# Fitting a minibinder to a lipocalin-like domain

The surface this binder covers is a patch of strands and loops where aromatic side chains lie among positively charged lysines. It belongs to a lipocalin-like domain-containing protein from Enterobacterales.

Target sequence: MQYRKAGMARMVLLALALVLAGCKDKGEAFVGHWVQVKVKEGKKASSLDIELDDGVFHINYKWHTVFTATEFDETLREKKIEAKAESNNVLTVITKFNQTMRLSGDIISFDNKEFKKVN

Starting minibinder, 92 residues: GLDELLRELEELSRRDILTEEDLNRLRRISKELDEIGDVRTFEDDGELTVILEIPAEDVSEEGREILRRIGVEYGSNGDWYVVDIVFELEIQ

Structure prediction before any mutation:
Amino acid sequence: MQYRKAGMARMVLLALALVLAGCKDKGEAFVGHWVQVKVKEGKKASSLDIELDDGVFHINYKWHTVFTATEFDETLREKKIEAKAESNNVLTVITKFNQTMRLSGDIISFDNKEFKKVN
Amino acid sequence: GLDELLRELEELSRRDILTEEDLNRLRRISKELDEIGDVRTFEDDGELTVILEIPAEDVSEEGREILRRIGVEYGSNGDWYVVDIVFELEIQ
Repeated sequence: MQYRKAGMARMVLLALALVLAGCKDKGEAFVGHWVQVKVKEGKKASSLDIELDDGVFHINYKWHTVFTATEFDETLREKKIEAKAESNNVLTVITKFNQTMRLSGDIISFDNKEFKKVN
Repeated sequence: GLDELLRELEELSRRDILTEEDLNRLRRISKELDEIGDVRTFEDDGELTVILEIPAEDVSEEGREILRRIGVEYGSNGDWYVVDIVFELEIQ
């Protein structure tokens, strides 16, 4: 007797699930606006703005320096970083260092800092 | 402590080019310094920039001399030392 019909149905469902999963970009959970948590007293929170475009993550990393230069110095600094996903929860900056950004639960760990998503 | 971390940072700052082993040391040092002050890192065009901010009250006299040798920029309030350090990276 024949388990082919039941086995084929399971294979089709598994194949369909794999196709749907394969259509999603890895690391989509990183996309959004993230603000540093556990900020030391007297400091302003840093932030990450993360967008995904054509397989590349574009990250705007913003922070405030404590340097209070006496003239025109703007305290807000920004760096633009590009990264790619190694997995759904790890981005690697496209540089020689492979600096990493890790998502664990609802927290991004990057640059020795933790960030939580805000809407 | 902080003096030892600053001595290690000065040693790395004198290297012409950082190797992968040196970078692992720098990552550890940066993590420990970030617990005391605030450290940011980013790479651009084969250079790694480390921005270090440390409350002045936490820095010993030896620490102040080290920061001056690495590069020191005081804010007008004098409450923090701010140091920008640029490292050249080994190319594979």

Every structure and binding effect here is computed rather than measured. Each trial makes several swaps in the incumbent, the best design so far. Target residues are always identified as such; all others are the binder's.

## 1. p.Lys31Arg and p.Glu53Tyr

Do p.Lys31Arg and p.Glu53Tyr push predicted affinity up or down? Down, sharply, so the starting design stays.

In the incumbent, Lys31 in helix 2 rests against target Asn112. Glu53 in strand 2 forms a salt bridge with target Lys43 and a hydrogen bond with target Thr65. The variant cannot be placed reliably. Arginine preserves a charge whereas tyrosine removes one, making position 53 the likelier culprit.

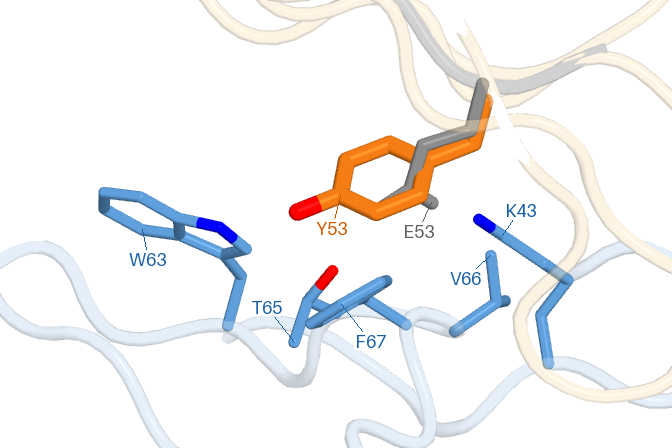
The p.Glu53Tyr swap, overlaid on the incumbent's pose, with the old side chain gray, the new one orange, and target residues including Lys43 and Thr65 blue. Only one of the repeated predictions is pictured each time, with dashes for its possible hydrogen bonds; the discussion ignores those that don't recur across predictions.

## 2. p.Gly37Tyr and p.Phe42Trp

Do p.Gly37Tyr and p.Phe42Trp improve complementarity with the target? No, predicted binding worsens greatly.

The loop residue Gly37 hydrogen-bonds through its backbone to target Lys40, while Phe42 in strand 1 lies against target Trp63 and Lys79. Both replacements are larger, so crowding is plausible, though the variant gives no dependable structure to check.

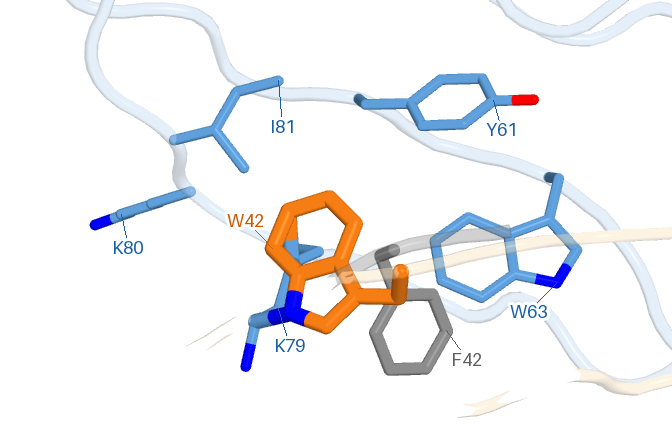
The p.Phe42Trp swap beside target Tyr61, Trp63 and Lys79.

## 3. p.Gly75Glu and p.Ile85Val

How would you describe the impact of p.Gly75Glu and p.Ile85Val on binding? Positive, the prediction says, and both are carried forward.

Position 75 in strand 3 only grazes target Phe67 before and after, and position 85 in strand 4 makes no lasting contact either way. Elsewhere, Thr41 gains a backbone hydrogen bond to target Gln99, while Val82 leaves target Phe67. These contacts do not clearly explain the gain.

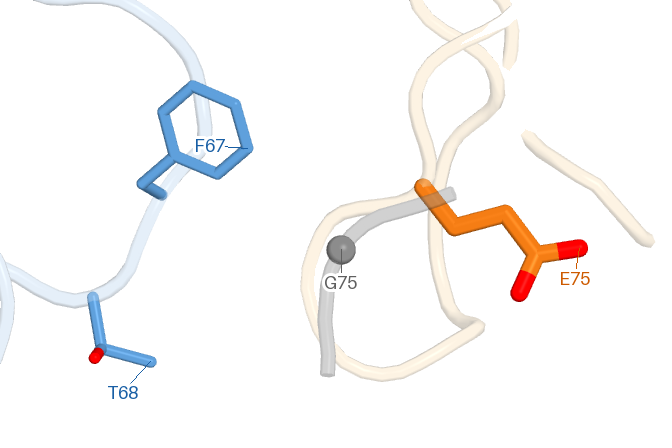
The p.Gly75Glu swap near target Phe67 and Thr68.

## 4. p.Arg27Ser and p.Gly37Gln

Could you tell me whether p.Arg27Ser and p.Gly37Gln improve affinity? No, computed affinity drops steeply.

Arg27 in helix 2 leans on target Phe97 and hydrogen-bonds to its backbone; serine, apparently too short, does neither. Gln37 merely brushes target Lys40, losing glycine's backbone hydrogen bond. The loop may need a conformation that comes easily to glycine. A new contact between Asp44 and target Lys79 evidently cannot compensate.

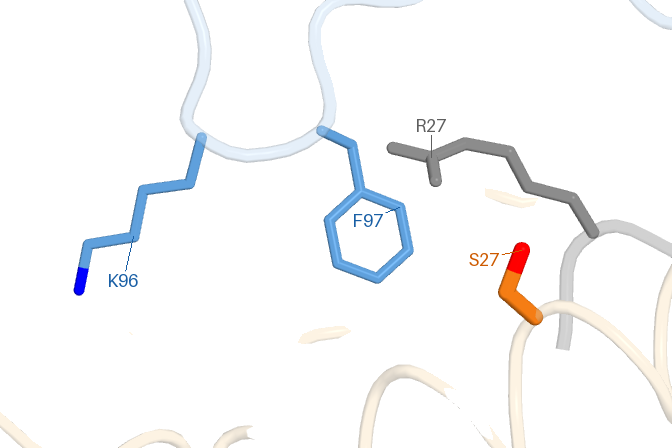
The p.Arg27Ser swap beside target Lys96 and Phe97.

## 5. p.Arg27Asp, p.Thr41Tyr and p.Tyr74Ile

Which way do p.Arg27Asp, p.Thr41Tyr and p.Tyr74Ile move modelled affinity? Far down.

Arg27 and strand 1's Thr41 both touch target Phe97 in the incumbent, while Tyr74 in strand 3 skims target Phe67. No convincing complex emerges afterward. A short acid at 27 and a bulky ring at 41 could each disturb the fit around target Phe97.

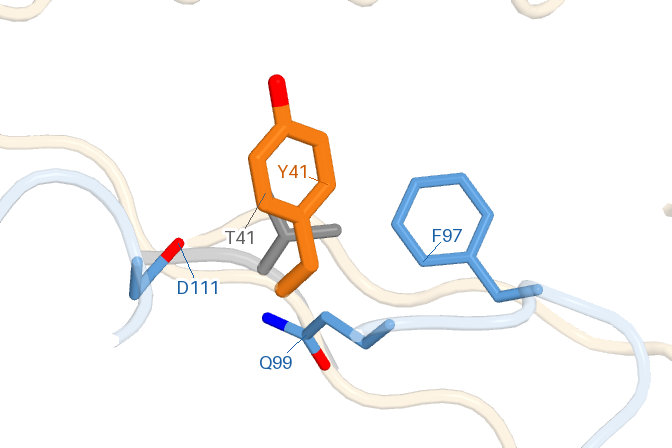
The p.Thr41Tyr swap among target Phe97, Gln99 and Asp111.

## 6. p.Asp34Tyr and p.Phe42Val

Do p.Asp34Tyr and p.Phe42Val make the surfaces fit better? No, binding is predicted to be much weaker.

Asp34 in helix 2 pairs with the charge of target Lys113, and Phe42 nestles against target Tyr61, Trp63 and Lys79. The variant's placement is uncertain, but tyrosine cannot supply that salt bridge, and valine probably underfills the aromatic site.

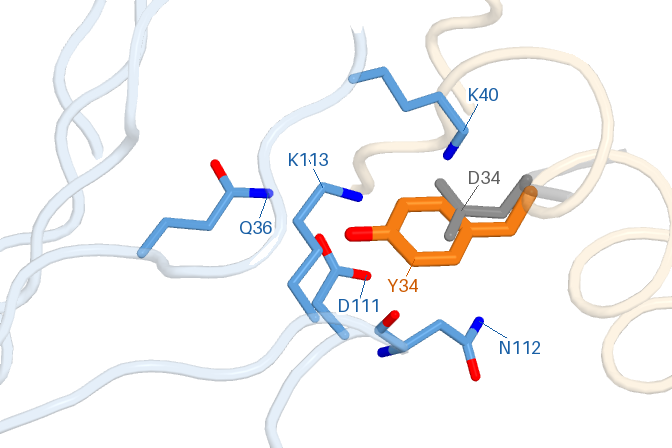
The p.Asp34Tyr swap, overlaid on the incumbent's pose, near target Lys40, Asn112 and Lys113.

## 7. p.Ser30Thr, p.Val39Tyr and p.Arg40Glu

What effect would you expect from p.Ser30Thr, p.Val39Tyr and p.Arg40Glu? A strongly negative one on predicted binding.

Position 30 in helix 2 stays peripheral. In strand 1, Tyr39 trades valine's backbone hydrogen bond to target Lys113 for hydrogen bonds to target Asp111 and Asn112. Arg40 sits near target Lys43 and Lys113, so reversing its charge looks attractive, and Glu40 does pair with the latter. However, it loses the hydrogen bond to target Ser46 and approaches the negative target Asp111. Meanwhile, Asp34 and Asp38 lose their bridges to target Lys113, suggesting that the acids compete for one partner.

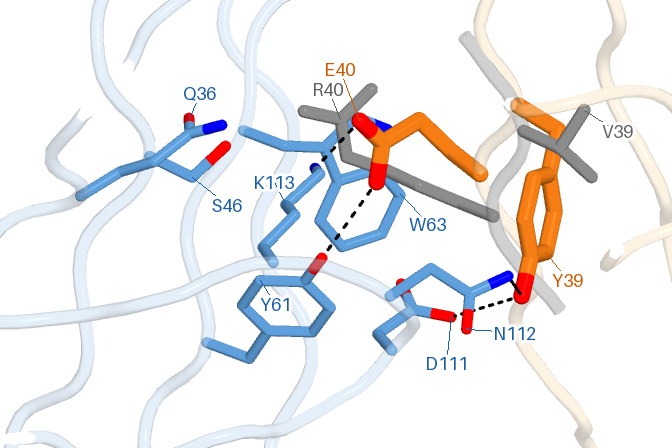
The p.Arg40Glu and p.Val39Tyr swaps among target Ser46, Tyr61, Asp111, Asn112 and Lys113.

## 8. p.Glu53Val and p.Gln92Asp

Would you say that p.Glu53Val and p.Gln92Asp improve affinity? No, predicted affinity falls a long way.

Glu53 bridges to target Lys43 and touches target Val66, whereas the terminal Gln92 hardly reaches target Lys96. The variant finds no trustworthy binding position. Valine is short and uncharged, so the missing salt bridge is again a reasonable suspect.

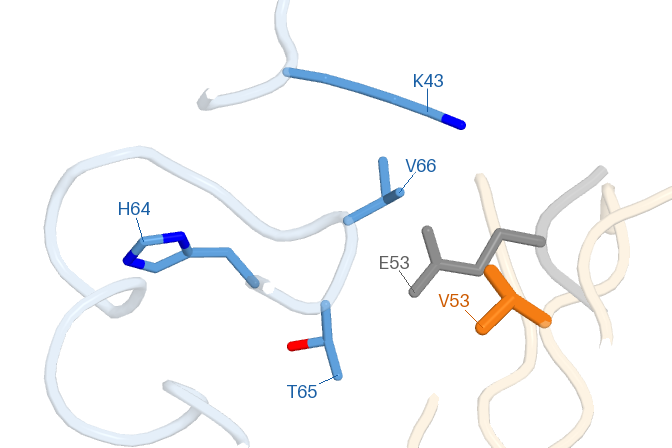
The p.Glu53Val swap beside target Lys43, Thr65 and Val66.

## 9. p.Ser30Leu, p.Phe42Glu and p.Glu90Lys

In your opinion, do p.Ser30Leu, p.Phe42Glu and p.Glu90Lys raise or lower computed affinity? They lower it severely.

Ser30 lies just within reach of target Asn112, and the loop residue Glu90 makes a backbone hydrogen bond to target Lys96. The new contacts are unresolved. Glutamate presumably suits Phe42's aromatic surroundings poorly, even with target Lys79 nearby, and Lys90 may repel target Lys96.

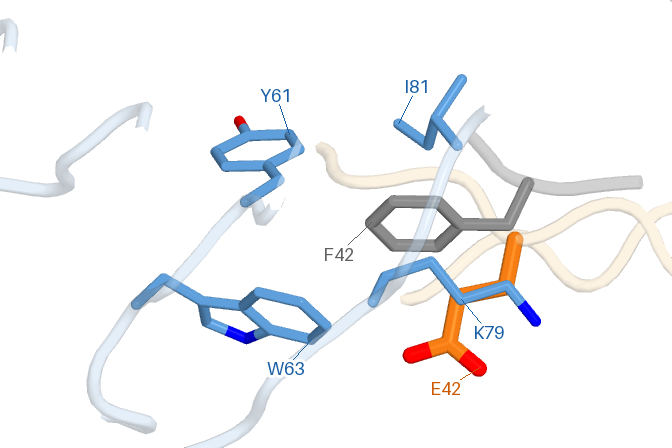
The p.Phe42Glu swap, overlaid on the incumbent's pose, among target Tyr61, Trp63, Lys79 and Ile81.

## 10. p.Glu53Met and p.Glu90Lys

Is the interface more complementary with p.Glu53Met and p.Glu90Lys? No, modelled binding is far worse.

Met53 settles against target Trp63 and Thr65 but gives up the salt bridge to target Lys43. Lys90 loses the backbone hydrogen bond to target Lys96. Both swaps make the binder less negative, which probably works against it on this lysine-rich surface.

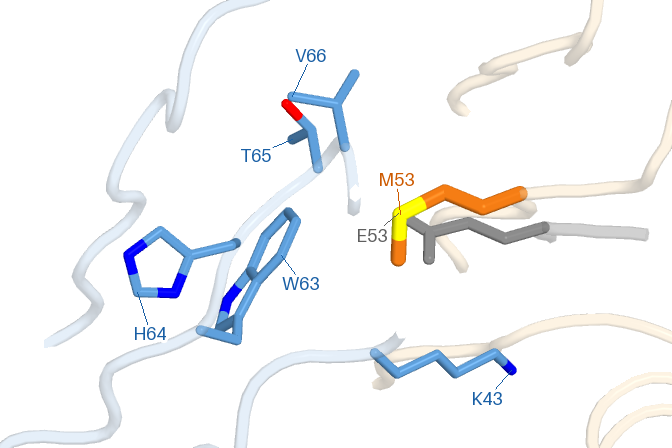
The p.Glu53Met swap near target Lys43, Trp63 and Thr65.

## 11. p.Arg27Lys, p.Phe42Arg and p.Ser76Asp

How would you judge the impact of p.Arg27Lys, p.Phe42Arg and p.Ser76Asp? Heavily negative, according to the prediction.

No reliable arrangement appears, and each swap is suspect. Lysine may not reproduce Arg27's hold on target Phe97. Arginine at 42 brings positive charge toward target Lys79. Aspartate puts a charge where Ser76, in strand 3, meets the nonpolar target Val66 and Phe67.

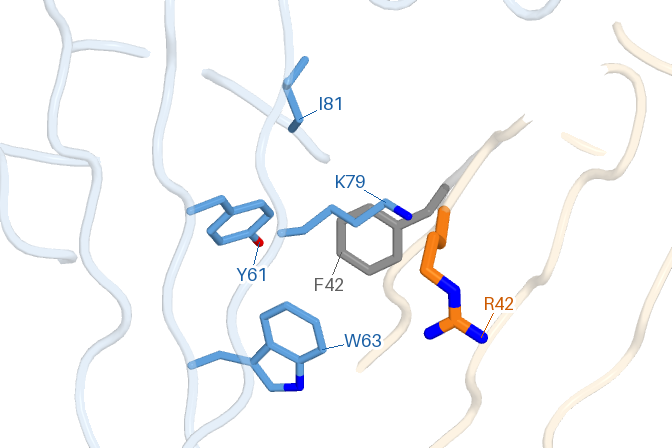
The p.Phe42Arg swap, overlaid on the incumbent's pose, beside target Tyr61, Trp63 and Lys79.

## 12. p.Leu23Val and p.Val83Ala

Can you tell me whether p.Leu23Val and p.Val83Ala improve affinity? Yes, predicted affinity improves, and this variant becomes the incumbent.

Val23 in helix 2 keeps leucine's contact with target Phe97, and position 83 in strand 4 stays off the interface. Glu20 and Leu89 now also meet target Phe97, while Thr41 lets go of target Phe97 and Gln99. The smaller side chains may let the binder resettle around that ring, though neither swap can be credited alone.

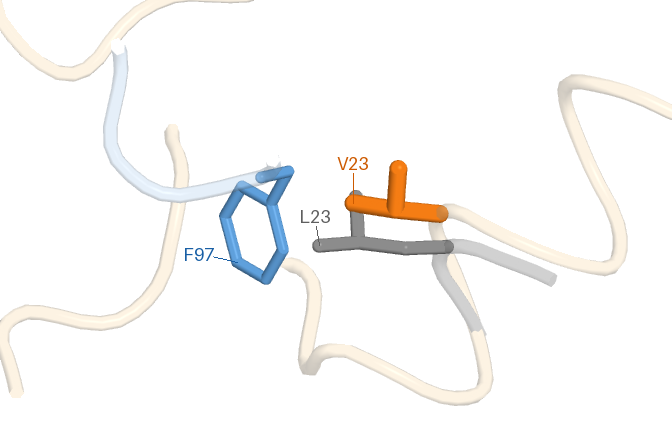
The p.Leu23Val swap beside target Phe97.

## 13. p.Asp34Thr, p.Val39Lys and p.Glu75Ile

Do p.Asp34Thr, p.Val39Lys and p.Glu75Ile send expected affinity up or down? Down, by a wide margin.

Target Lys113 is held by Asp34's charge and Val39's backbone, and Glu75 now rests on target Phe67. The variant has no credible docked structure. Isoleucine could suit a phenyl ring, but removing an acid and adding a base near target Lys113 is probably costly.

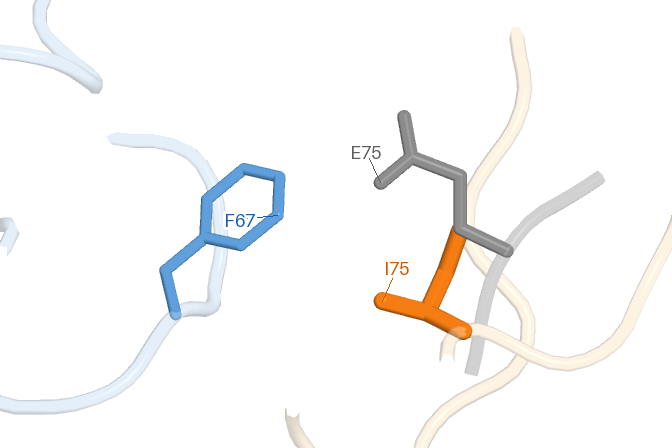
The p.Glu75Ile swap, overlaid on the incumbent's pose, beside target Phe67.

## 14. p.Ser30Ala, p.Glu88Pro and p.Leu89Ile

Do p.Ser30Ala, p.Glu88Pro and p.Leu89Ile improve the match to the target? Yes, predicted binding improves, and all three are kept.

Ala30 sheds a marginal contact with target Asn112, and position 88 in strand 4 has no steady partner before or after. In the adjoining loop, Ile89 retains leucine's packing against target Phe97 and adds a backbone hydrogen bond to target Lys96. Proline and isoleucine both restrict the backbone, so together they may steady this segment.

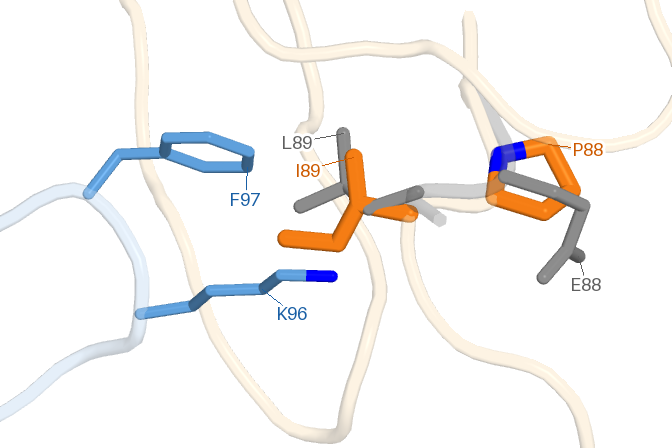
The p.Leu89Ile and p.Glu88Pro swaps near target Lys96 and Phe97.

## 15. p.Lys31Thr and p.Phe42Leu

What impact do p.Lys31Thr and p.Phe42Leu have on computed binding? A negative one, though milder than the earlier losses.

Thr31 stays against target Asn112 and adds a hydrogen bond to it. Leu42 still meets target Tyr61, Trp63 and Lys79 but misses target Ile81, which the incumbent's phenylalanine reaches. Leucine seems to supply the nonpolar character without the ring's full reach.

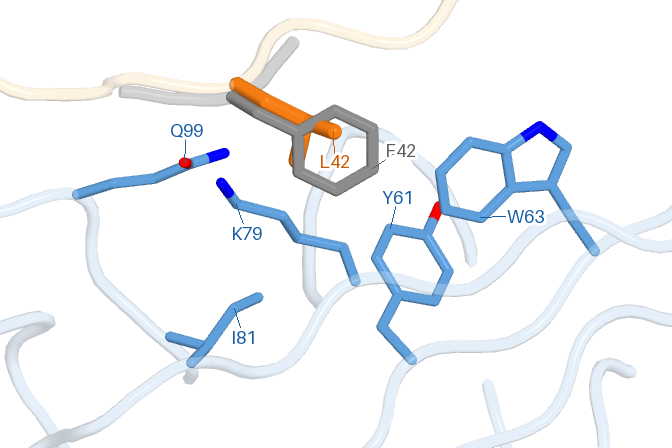
The p.Phe42Leu swap among target Tyr61, Trp63, Lys79 and Ile81.

## 16. p.Glu43His, p.Glu53Tyr and p.Trp80Phe

Would you tell me whether p.Glu43His, p.Glu53Tyr and p.Trp80Phe improve affinity? No, modelled affinity drops drastically.

Glu43 in strand 1 hydrogen-bonds to target Thr95 and the backbone of target Lys96 and Phe97. Trp80 in strand 4 covers target Lys43 and Val66. The variant's position is in doubt, but histidine is unlikely to reproduce a carboxylate's network, tyrosine removes Glu53's charge, and phenylalanine offers less surface than tryptophan.

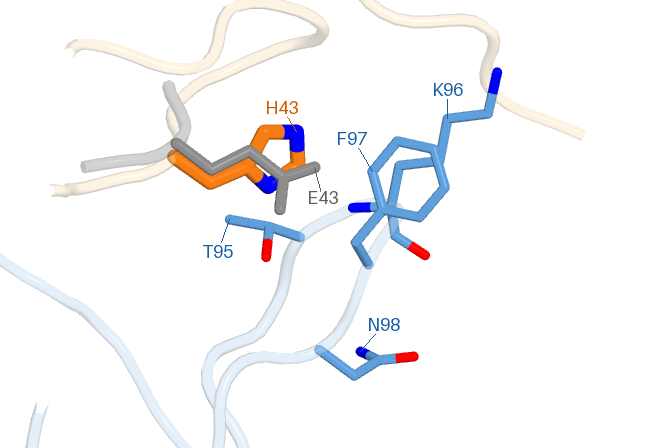
The p.Glu43His swap, overlaid on the incumbent's pose, beside target Thr95, Lys96 and Phe97.

## What this target wants

The best design comes from trial 14 and is predicted to bind far better than the start. It carries p.Leu23Val, p.Ser30Ala, p.Gly75Glu, p.Val83Ala, p.Ile85Val, p.Glu88Pro and p.Leu89Ile.

Final sequence: GLDELLRELEELSRRDILTEEDVNRLRRIAKELDEIGDVRTFEDDGELTVILEIPAEDVSEEGREILRRIGVEYESNGDWYVADVVFPIEIQ

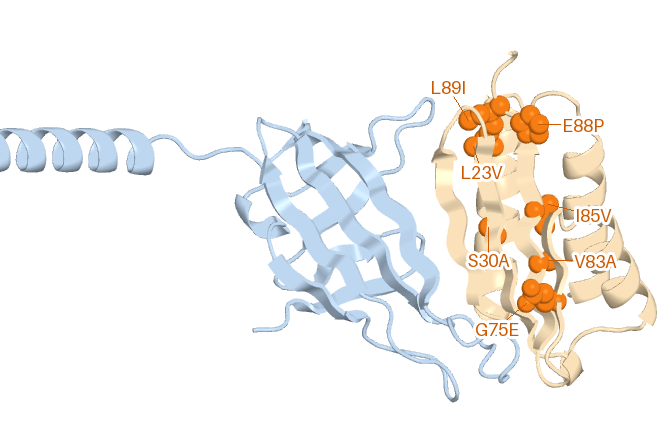
The final complex, with the target pale blue, the binder pale orange, and side chains that differ from the start as orange spheres.

Because the swaps come in groups, preferences at single positions are inferences. The predictions favor acids at 34, 38 and 53, facing target Lys40, Lys43 and Lys113, and glutamate at 43 for the target loop from Thr95 to Phe97. They favor phenylalanine at 42 and arginine at 40 against target Tyr61 and Trp63, with Gly37 and Val39 supplying backbone hydrogen bonds. Branched nonpolar side chains at 23 and 89 suit target Phe97.

They disfavor stripping acids from this interface, resizing or charging position 42, and replacing Gly37 or Arg27, although Arg27 is no longer a steady contact in the final complex. The predicted gains come from modest changes at the rim and away from the interface, with the central charged and aromatic residues left in place.